Mutating an antibody Fv against a Mycolicibacter LGFP repeat-containing protein

The target is an LGFP repeat-containing protein from Mycolicibacter, possibly a single domain of it: MISSAVTTPAEESGAASSTEMTGADGKEYTVAGPILAKLDSLDAAAKQSLGEPTGAEQKNPDGGVYQQFDGGVIVHTTRSYVVWGKIRDKWNELGGSQGKLGYPTSDETTNADGTKQTTFEHGVVTWKDGDPEATVTEH

The starting Fv, numbered sequentially along each chain, is: VH: QVQLQQSDAELVKPGASVKISCKASGYTFNYLQVHWVKQKPEQGLEWIGYINPYYGWIKYNEKFKGKATLTADKSSSTAYMQLNSLTSEDSAVYFCKMGEKGYWGQGTTLTVSS VL: DIVMTQSQKFMSTSLGNRVSVTCKASQNVKDGVAWFQQKPGQSPKTLIYSATKRNSGVPDRFTGSGSGTDFTLTINNVQSEDLAEYFCQQHSNKPVTFGGGTKLEIK

Folding the sequences together gives this model.
């Protein structure tokens, strides 16, 4: 029996809730909707790696939204993803969601060889532990 | 509105420890830093530190490291501050404060007397 | 540590007047400043946050201004219930630090 059609990741359901969160600068930032749902879905280690918000939610002209945190960004279009670390640095260098690679299409994963990987609309960014920069493969 | 209810006043002897509680009503406890502030008569306000229950992070003012221990219980929306090795210099009113907007508890008076 | 200086320890005014309480930071704290009102025997109450934003329930006669190092709390049309001590606080940098306070008297 195939039941894959009944599974929806919690972060995709989106919470209708909104809250104020303390940011690293001591200010309060509203975190809401799918971004809050994604944040709440992270395990404790991931939450600590992402850290506190550093700014308000931003909306791009194409309707995508994102919110910056100390350790990364949560981006939402139809689903929510975290981009962080060296992969985020490289993606930002290339213009982020509005640049060559476009929006993320996955969270960061670890490949069998231990490299970290995040997929984007127009490419893939990988990072091997210890390297000073991530590597881009455009499609 | 968020309200912070602190535990009752304490009268304790030097050398003892005390644990002051700060219970939040409402939805925001898990997402905001809870700060602790000391106020002595004629000496103004001193920041002790904060705990962020969402991340489990704690930051102390160096002046209070070793004196204060901050904890939180998310399930009861309660923050705690334990003060150790009490002396008369620890006699003060202690406030909890949540968030930038400063939802303040009513204060807990600590009197350290021999 | 960032020192927050309220140079006036006491101020006296009459009902209906305008009064300004000043606060200077020893370093740039951007807009990470709050103003509190404390009446005798009570806990502080946040009047202004983010230097200029009025907290919920605070009358329009209270306004905050400034950024960087120089901040002002202005009380227009002073009322008898404004008899209190006023503190500034910076929270842009740790440790969080408070001004020494300004006690407002109503003649």

Every structure and binding effect described here is a computer prediction, and none has been measured.

The first design combines VH Q33H and K101N with VL D31Q, and it ranks far lower than the starting Fv, which stays as the parent sequence. Originally, VH Gln33 lies against target Thr22 and hydrogen bonds to target Glu52, VH Lys101 meets target Glu28, and VL Asp31 forms a salt bridge with target Lys27. The mutant cannot be placed reliably, so there is no telling which change matters most.

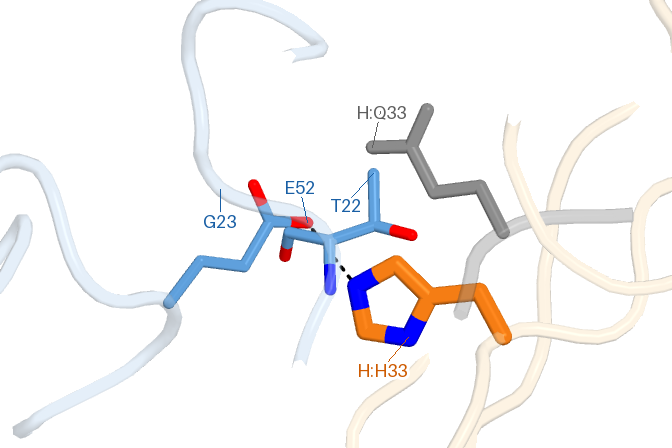
VH Q33H beside target Thr22, Gly23 and Glu52, with the old side chain in gray, the new one in orange and target residues in blue. These views use one predicted model apiece and draw its polar contacts as dashes; the text goes by what most predictions agree on, which may be fewer bonds.

With VH Y31R, Y55R and K101R, the Fv is much less likely to bind, by the model. Both tyrosines rest on target Met21, with VH Tyr31 also covering target Leu36 and VH Tyr55 lying along target Lys47. No dependable complex emerges. Arginine at VH 55 may be a poor neighbor for a methionine and a lysine, though the three mutations cannot be separated here.

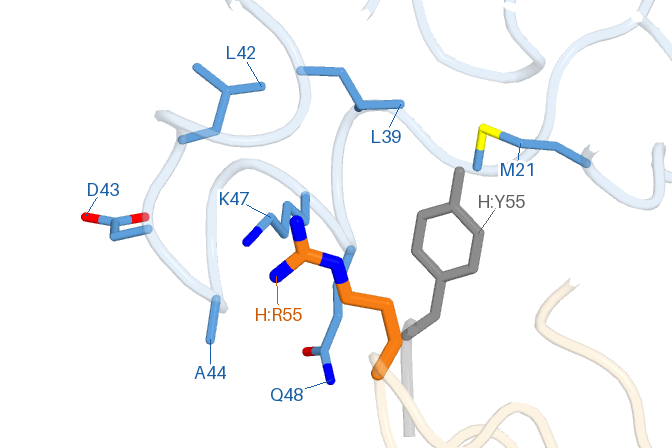
VH Y55R overlaid on the parent's pose, near target Met21, Leu39, Lys47 and Gln48.

Pairing VH Q33Y with G99H also ranks far lower. VH Gln33 sits against target Thr22, and VH Gly99 just grazes target Thr22 and Glu28. Two added rings could crowd this spot, but there is no trustworthy mutant structure to check that against.

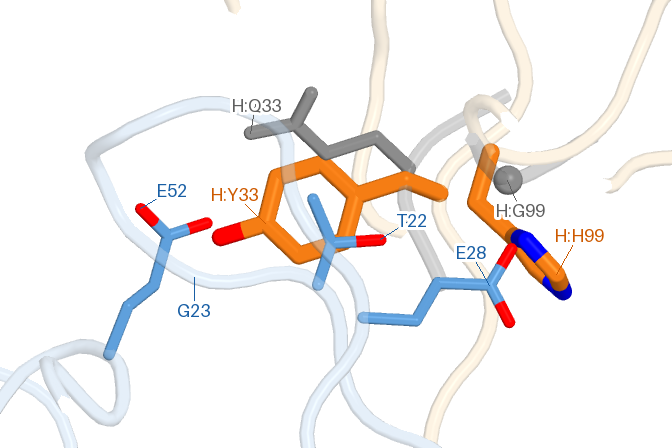
VH Q33Y and G99H overlaid on the parent's pose, with target Thr22, Gly23, Glu28 and Glu52.

Next come VH Q33N, VL D31E and VL S92M, which together rank far below the parent sequence. Two of these keep the chemistry and alter the reach: asparagine shortens the amide that meets target Glu52, and glutamate lengthens the acid that meets target Lys27. VL Ser92 only brushes target Asp25. Side-chain length may matter, although the mutant's placement is too uncertain to show it.

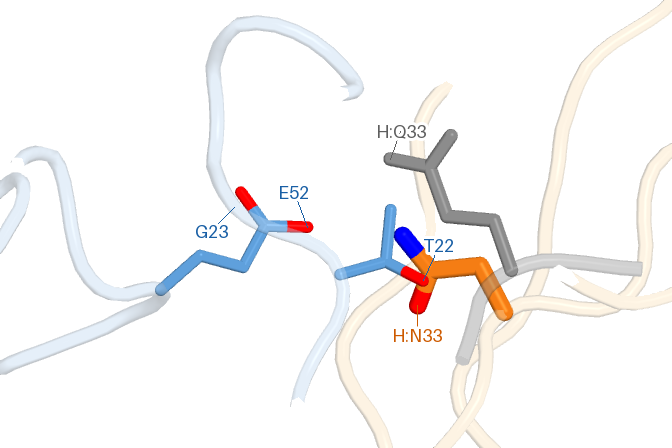
VH Q33N next to target Thr22, Gly23 and Glu52.

VL D31N with H91T ranks about level with the parent sequence and is not kept. VL Asn31 retains only a faint contact with target Lys27, VL Thr91 loses the histidine's contacts with target Gly26 and Lys27, and the Fv settles differently. Since a salt bridge and a hydrogen bond vanish at little cost, these VL contacts seem secondary.

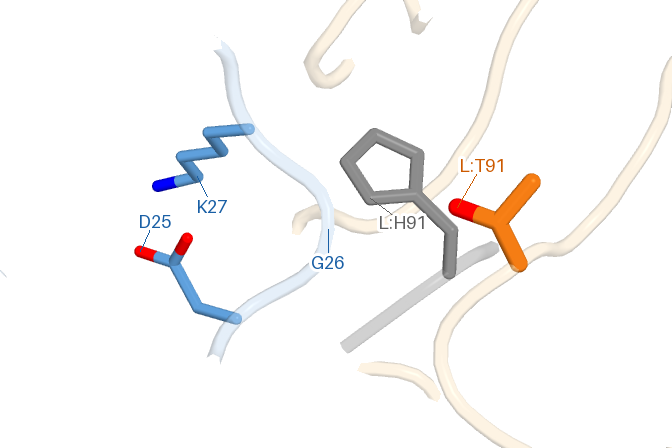
VL H91T alongside target Asp25, Gly26 and Lys27.

The design carrying VH Y31R, VH Y54M and VL H91Y ranks higher and becomes the parent sequence. VH Arg31 still lies on target Thr19 and Met21, adds a hydrogen bond to that threonine, and turns the hydrogen bond with target Asp40 into a salt bridge. Arginine plausibly fits because its long stem can pack while its charged tip meets the acid. VH Met54 gives up the tyrosine's contacts, and VL Tyr91 simply leans on target Gly26. As the Fv moves, VH Trp57 gains target Lys47, while VH Asn52 and Tyr55 lose hydrogen bonds. No single mutation can take the credit.

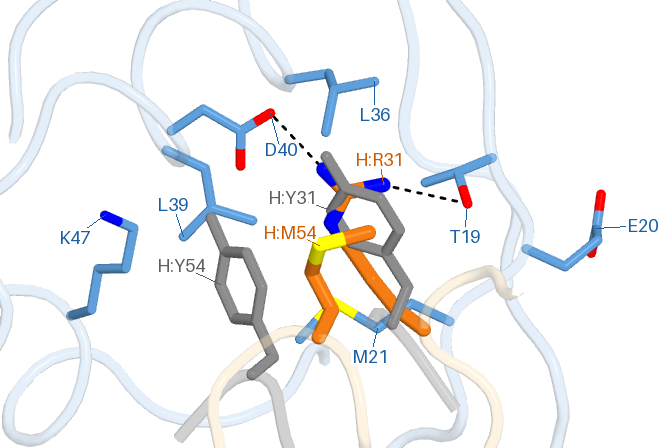
VH Y31R and Y54M with target Thr19, Met21, Leu36, Leu39, Asp40 and Lys47.

Adding VH L32P and G56I to this new parent makes binding much less likely, by the model. VH Pro32 keeps the leucine's contacts with target Glu20 and Met21 but loses target Glu28. VH Ile56 makes a backbone hydrogen bond to target Gln48, where glycine had no lasting contact. The Fv also repositions, taking VH Arg31 off target Thr19 and Met21 and pairing it with target Glu28, which may be a poor trade.

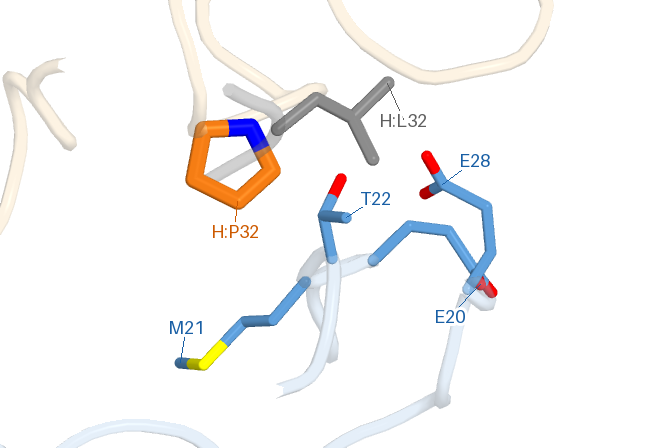
VH L32P facing target Glu20, Met21, Thr22 and Glu28.

VH L32K, Q33S and K101N rank far lower as a set. They put a charge where VH Leu32 meets target Glu20, Met21 and Glu28, shorten the side chain that reaches target Glu52, and alter a residue whose backbone bonds to target Glu28. The model finds no convincing complex, as with every earlier design that replaces VH Gln33.

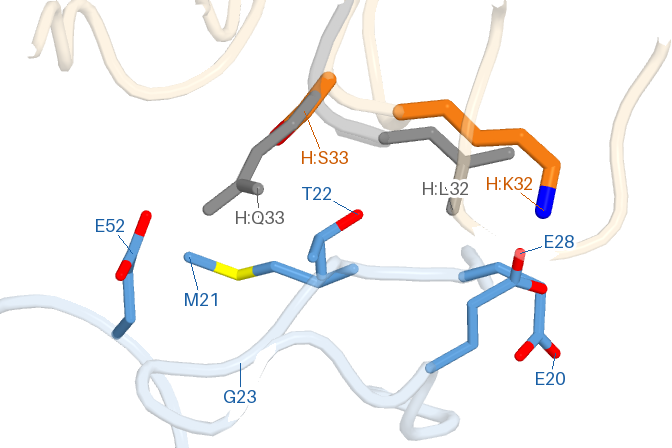
VH L32K and Q33S overlaid on the parent's pose, near target Glu20, Met21, Thr22, Glu28 and Glu52.

Combining VH Y27N with L32P puts the design far below the parent sequence. Neither residue at VH 27 holds onto the target, and the proline reduces the leucine's packing to a light touch on target Glu20. Next door, VH Arg31 loses its hydrogen bond to target Thr19 and its backbone pairing with target Thr22. Proline's restricted backbone may be reshaping CDR-H1 unhelpfully in this background.

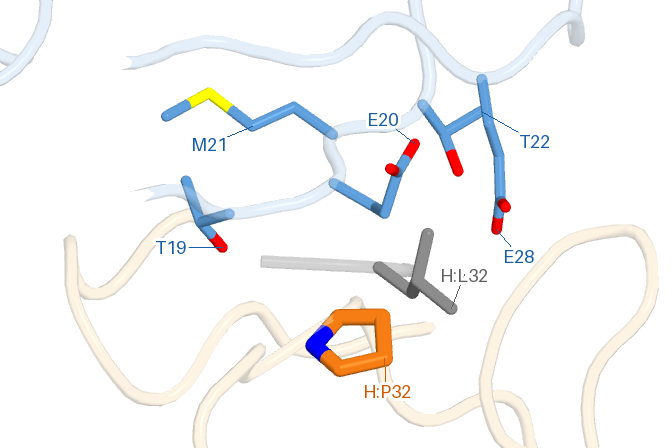
VH L32P with target Thr19, Glu20, Met21, Thr22 and Glu28.

For VH L32M and E100S plus VL D31G, the model again finds binding much less likely. VH Met32 disengages, and VL Gly31 cannot form the salt bridge to target Lys27. VH Ser100 hydrogen bonds to target Glu28 but lacks the glutamate's backbone-mediated bonds there and its packing against target Lys27. The Fv moves and VH Arg31 loses contacts too. Removing an acid close to target Glu28 ought to ease repulsion, but any such benefit appears outweighed.

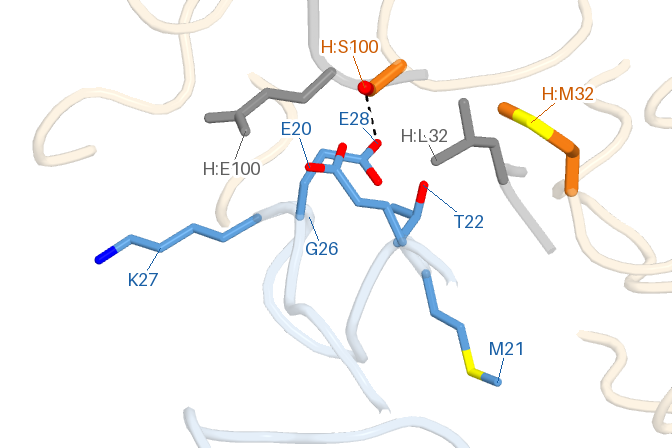
VH E100S and L32M near target Glu20, Met21, Lys27 and Glu28.

VH L32P, M54Y and G56I together rank higher, and all three pass into the parent sequence. VH Pro32 only skims the surface that leucine packed against, while the VH Ile56 backbone bonds to target Gln48. CDR-H1 takes a different grip: VH Arg31 loses its hydrogen bonds to target Thr19 and Thr22, but the VH Phe29 backbone picks up target Thr19 and VH Asn30 settles on target Glu20.

The same L32P and G56I pair ranks far lower with methionine at VH 54, so restoring tyrosine makes the difference in this background. Neither residue has a stable target contact, so direct contacts do not explain why. The ring may help shape the neighboring loops.

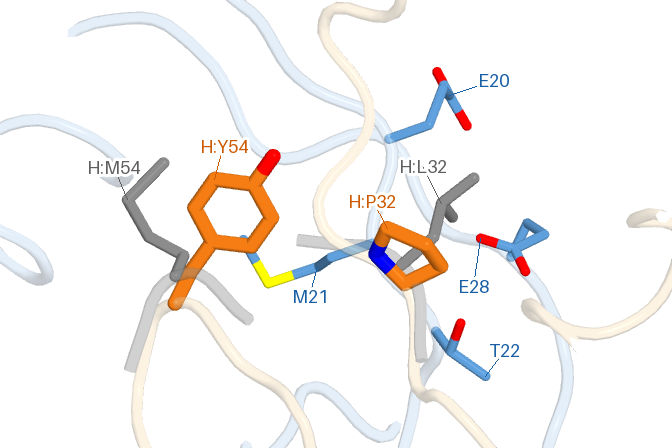
VH L32P and M54Y, shown with target Glu20, Met21, Thr22 and Glu28.

A design with VH W57Q and VL K94F ranks far lower. In the parent, VH Trp57 spreads across target Met21, Leu39, Gln48, Gly51 and Glu52, and VL Lys94 hydrogen bonds to the backbone of target Ala24. Glutamine lacks the broad indole surface and phenylalanine has no side-chain donor. Either loss could explain why the mutant has no well-defined binding mode.

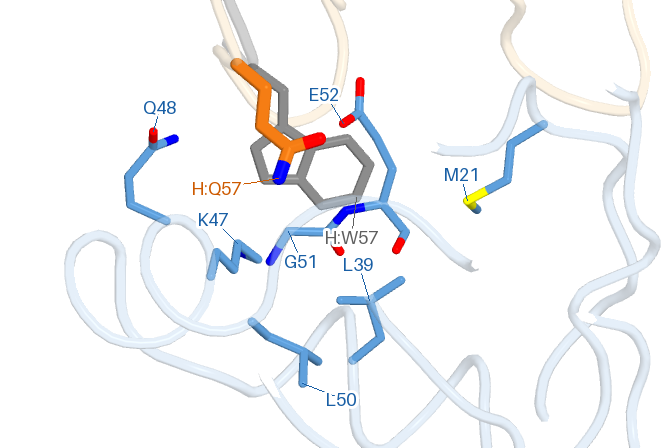
VH W57Q overlaid on the parent's pose, among target Met21, Leu39, Lys47, Gln48 and Glu52.

By the model, VH Q33S, I56G and E100K leave the Fv much less likely to bind. The parent residues serve separate patches: VH Gln33 holds target Thr22, Gly23 and Glu52, VH Ile56 meets target Gln48, and VH Glu100 lies along target Lys27 and Glu28. Lysine might complement that glutamate, but it could also repel the adjacent lysine. No reliable complex is available to settle the question.

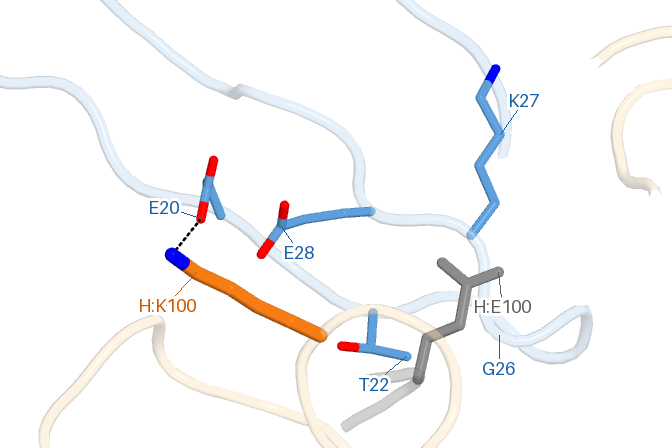
VH E100K beside target Gly26, Lys27 and Glu28.

Introducing VH P32Y, VH E100Q and VL K94I gives a far lower ranking. VH Tyr32 gains packing and a hydrogen bond with target Glu28, but VH Gln100 leaves target Lys27 and Glu28 for Gly26, and VL Ile94 loses target Ala24. The Fv reorients, and VH residues 29 to 31 shed contacts with target Thr19 and Glu20. The new contacts apparently fail to make up for the old ones.

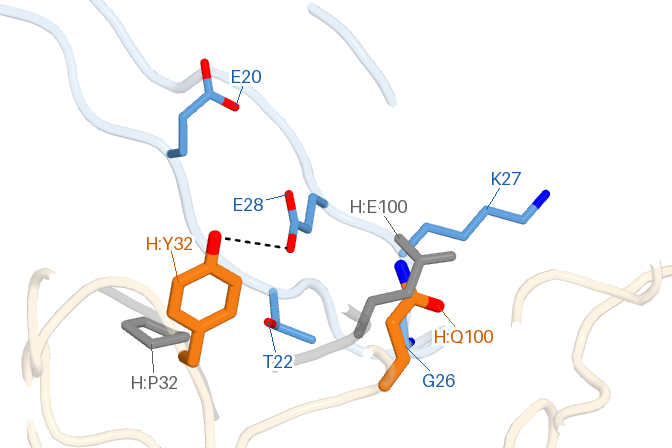
VH E100Q and P32Y with target Glu20, Gly26, Lys27 and Glu28.

With VH Y27N and F29L, the design is more likely to bind, by the model, and takes over as the parent sequence. VH 27 still makes no lasting contact, and VH Leu29 keeps the backbone hydrogen bond to target Thr19 that phenylalanine made. The contacts do not account for the gain. Smaller side chains might let CDR-H1 adopt its bound shape more easily.

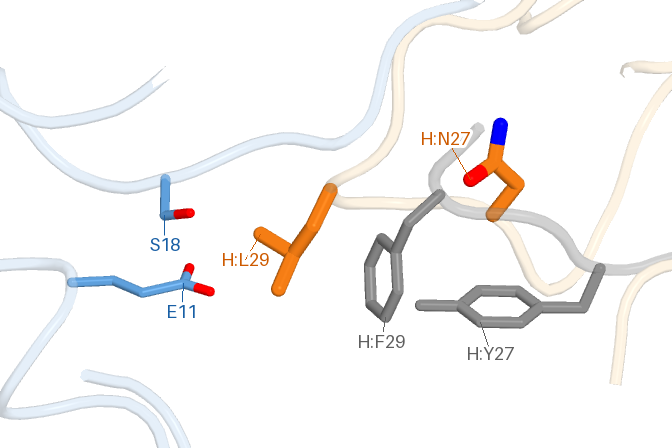
VH F29L and Y27N near target Glu11 and Ser18.

VH Y55E with VL Y91S and K94D ranks far lower than this parent. VH Tyr55 lies on target Met21, Leu39 and Lys47 and hydrogen bonds to target Asp40, so glutamate would bring a negative charge to a partly greasy patch beside an acid. The VL mutations remove the ring on target Gly26 and the donor to target Ala24. All could contribute, and the mutant cannot be positioned with any certainty.

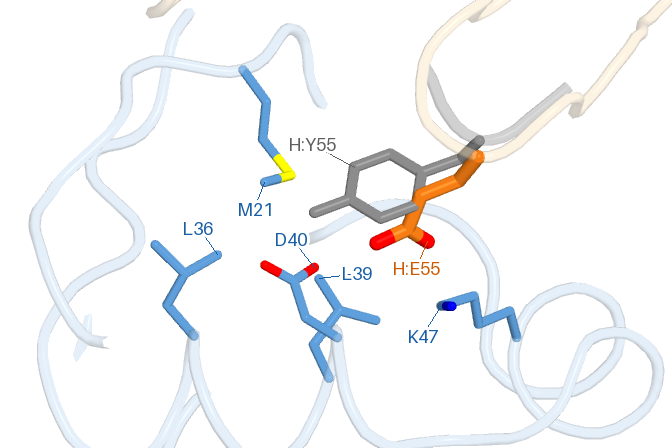
VH Y55E overlaid on the parent's pose, with target Met21, Leu36, Leu39, Asp40 and Lys47.

The combination of VH P32K and VL K94R ranks lower and is dropped. VL Arg94 preserves the bond to the target Ala24 backbone. VH Lys32 does more than proline, packing against target Glu20 and Glu28 and forming a salt bridge with the latter. However, VH Leu29 and Asn30 let go of target Thr19 and Glu20, suggesting that the loop's shape is worth more here than an extra charge pair.

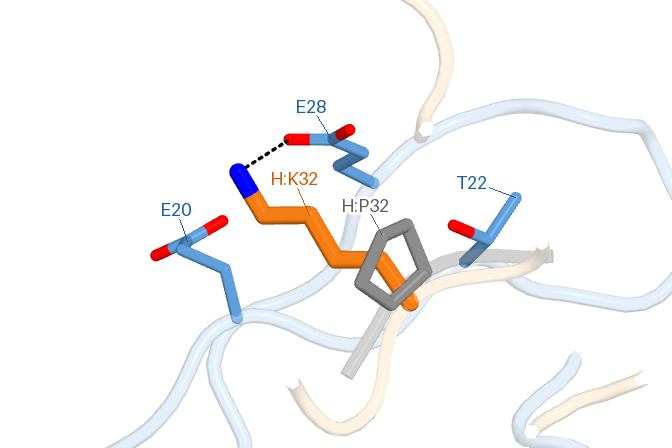
VH P32K facing target Glu20, Thr22 and Glu28.

The best design overall ranks far higher than the start and has a confidently predicted interface. It carries VH Y27N, F29L, Y31R, L32P and G56I plus VL H91Y, with VH 54 back to tyrosine: VH: QVQLQQSDAELVKPGASVKISCKASGNTLNRPQVHWVKQKPEQGLEWIGYINPYYIWIKYNEKFKGKATLTADKSSSTAYMQLNSLTSEDSAVYFCKMGEKGYWGQGTTLTVSS VL: DIVMTQSQKFMSTSLGNRVSVTCKASQNVKDGVAWFQQKPGQSPKTLIYSATKRNSGVPDRFTGSGSGTDFTLTINNVQSEDLAEYFCQQYSNKPVTFGGGTKLEIK

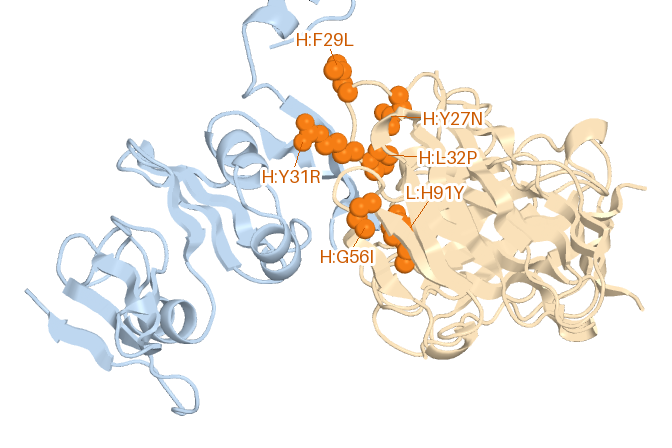
The final complex, with the target in pale blue, the Fv in pale orange and side chains that differ from the start as orange spheres.

For this target, the predictions favor an interface carried mainly by VH. Large aromatics at VH 55 and 57 cover target Met21 and Leu39, arginine at VH 31 pairs with target Asp40, and glutamine at VH 33 spans target Thr22, Gly23 and Glu52. Glutamate at VH 100 lies along target Lys27 and Glu28 despite the nearby like charge. CDR-H1 does best when it can follow target Thr19 and Glu20, and proline at VH 32 with isoleucine at VH 56 is favored with tyrosine, but not methionine, at VH 54. On VL, Asp31, Tyr91 and the donor Lys94 meet the target loop from Ala24 to Lys27, with VL 31 and 91 appearing more forgiving.

The predictions disfavor designs that replace VH Gln33 or Glu100, put a charge at VH 55, shrink VH Trp57, or gain a salt bridge at the expense of existing CDR-H1 contacts. Those mutations all come in combinations, so each caution is an inference.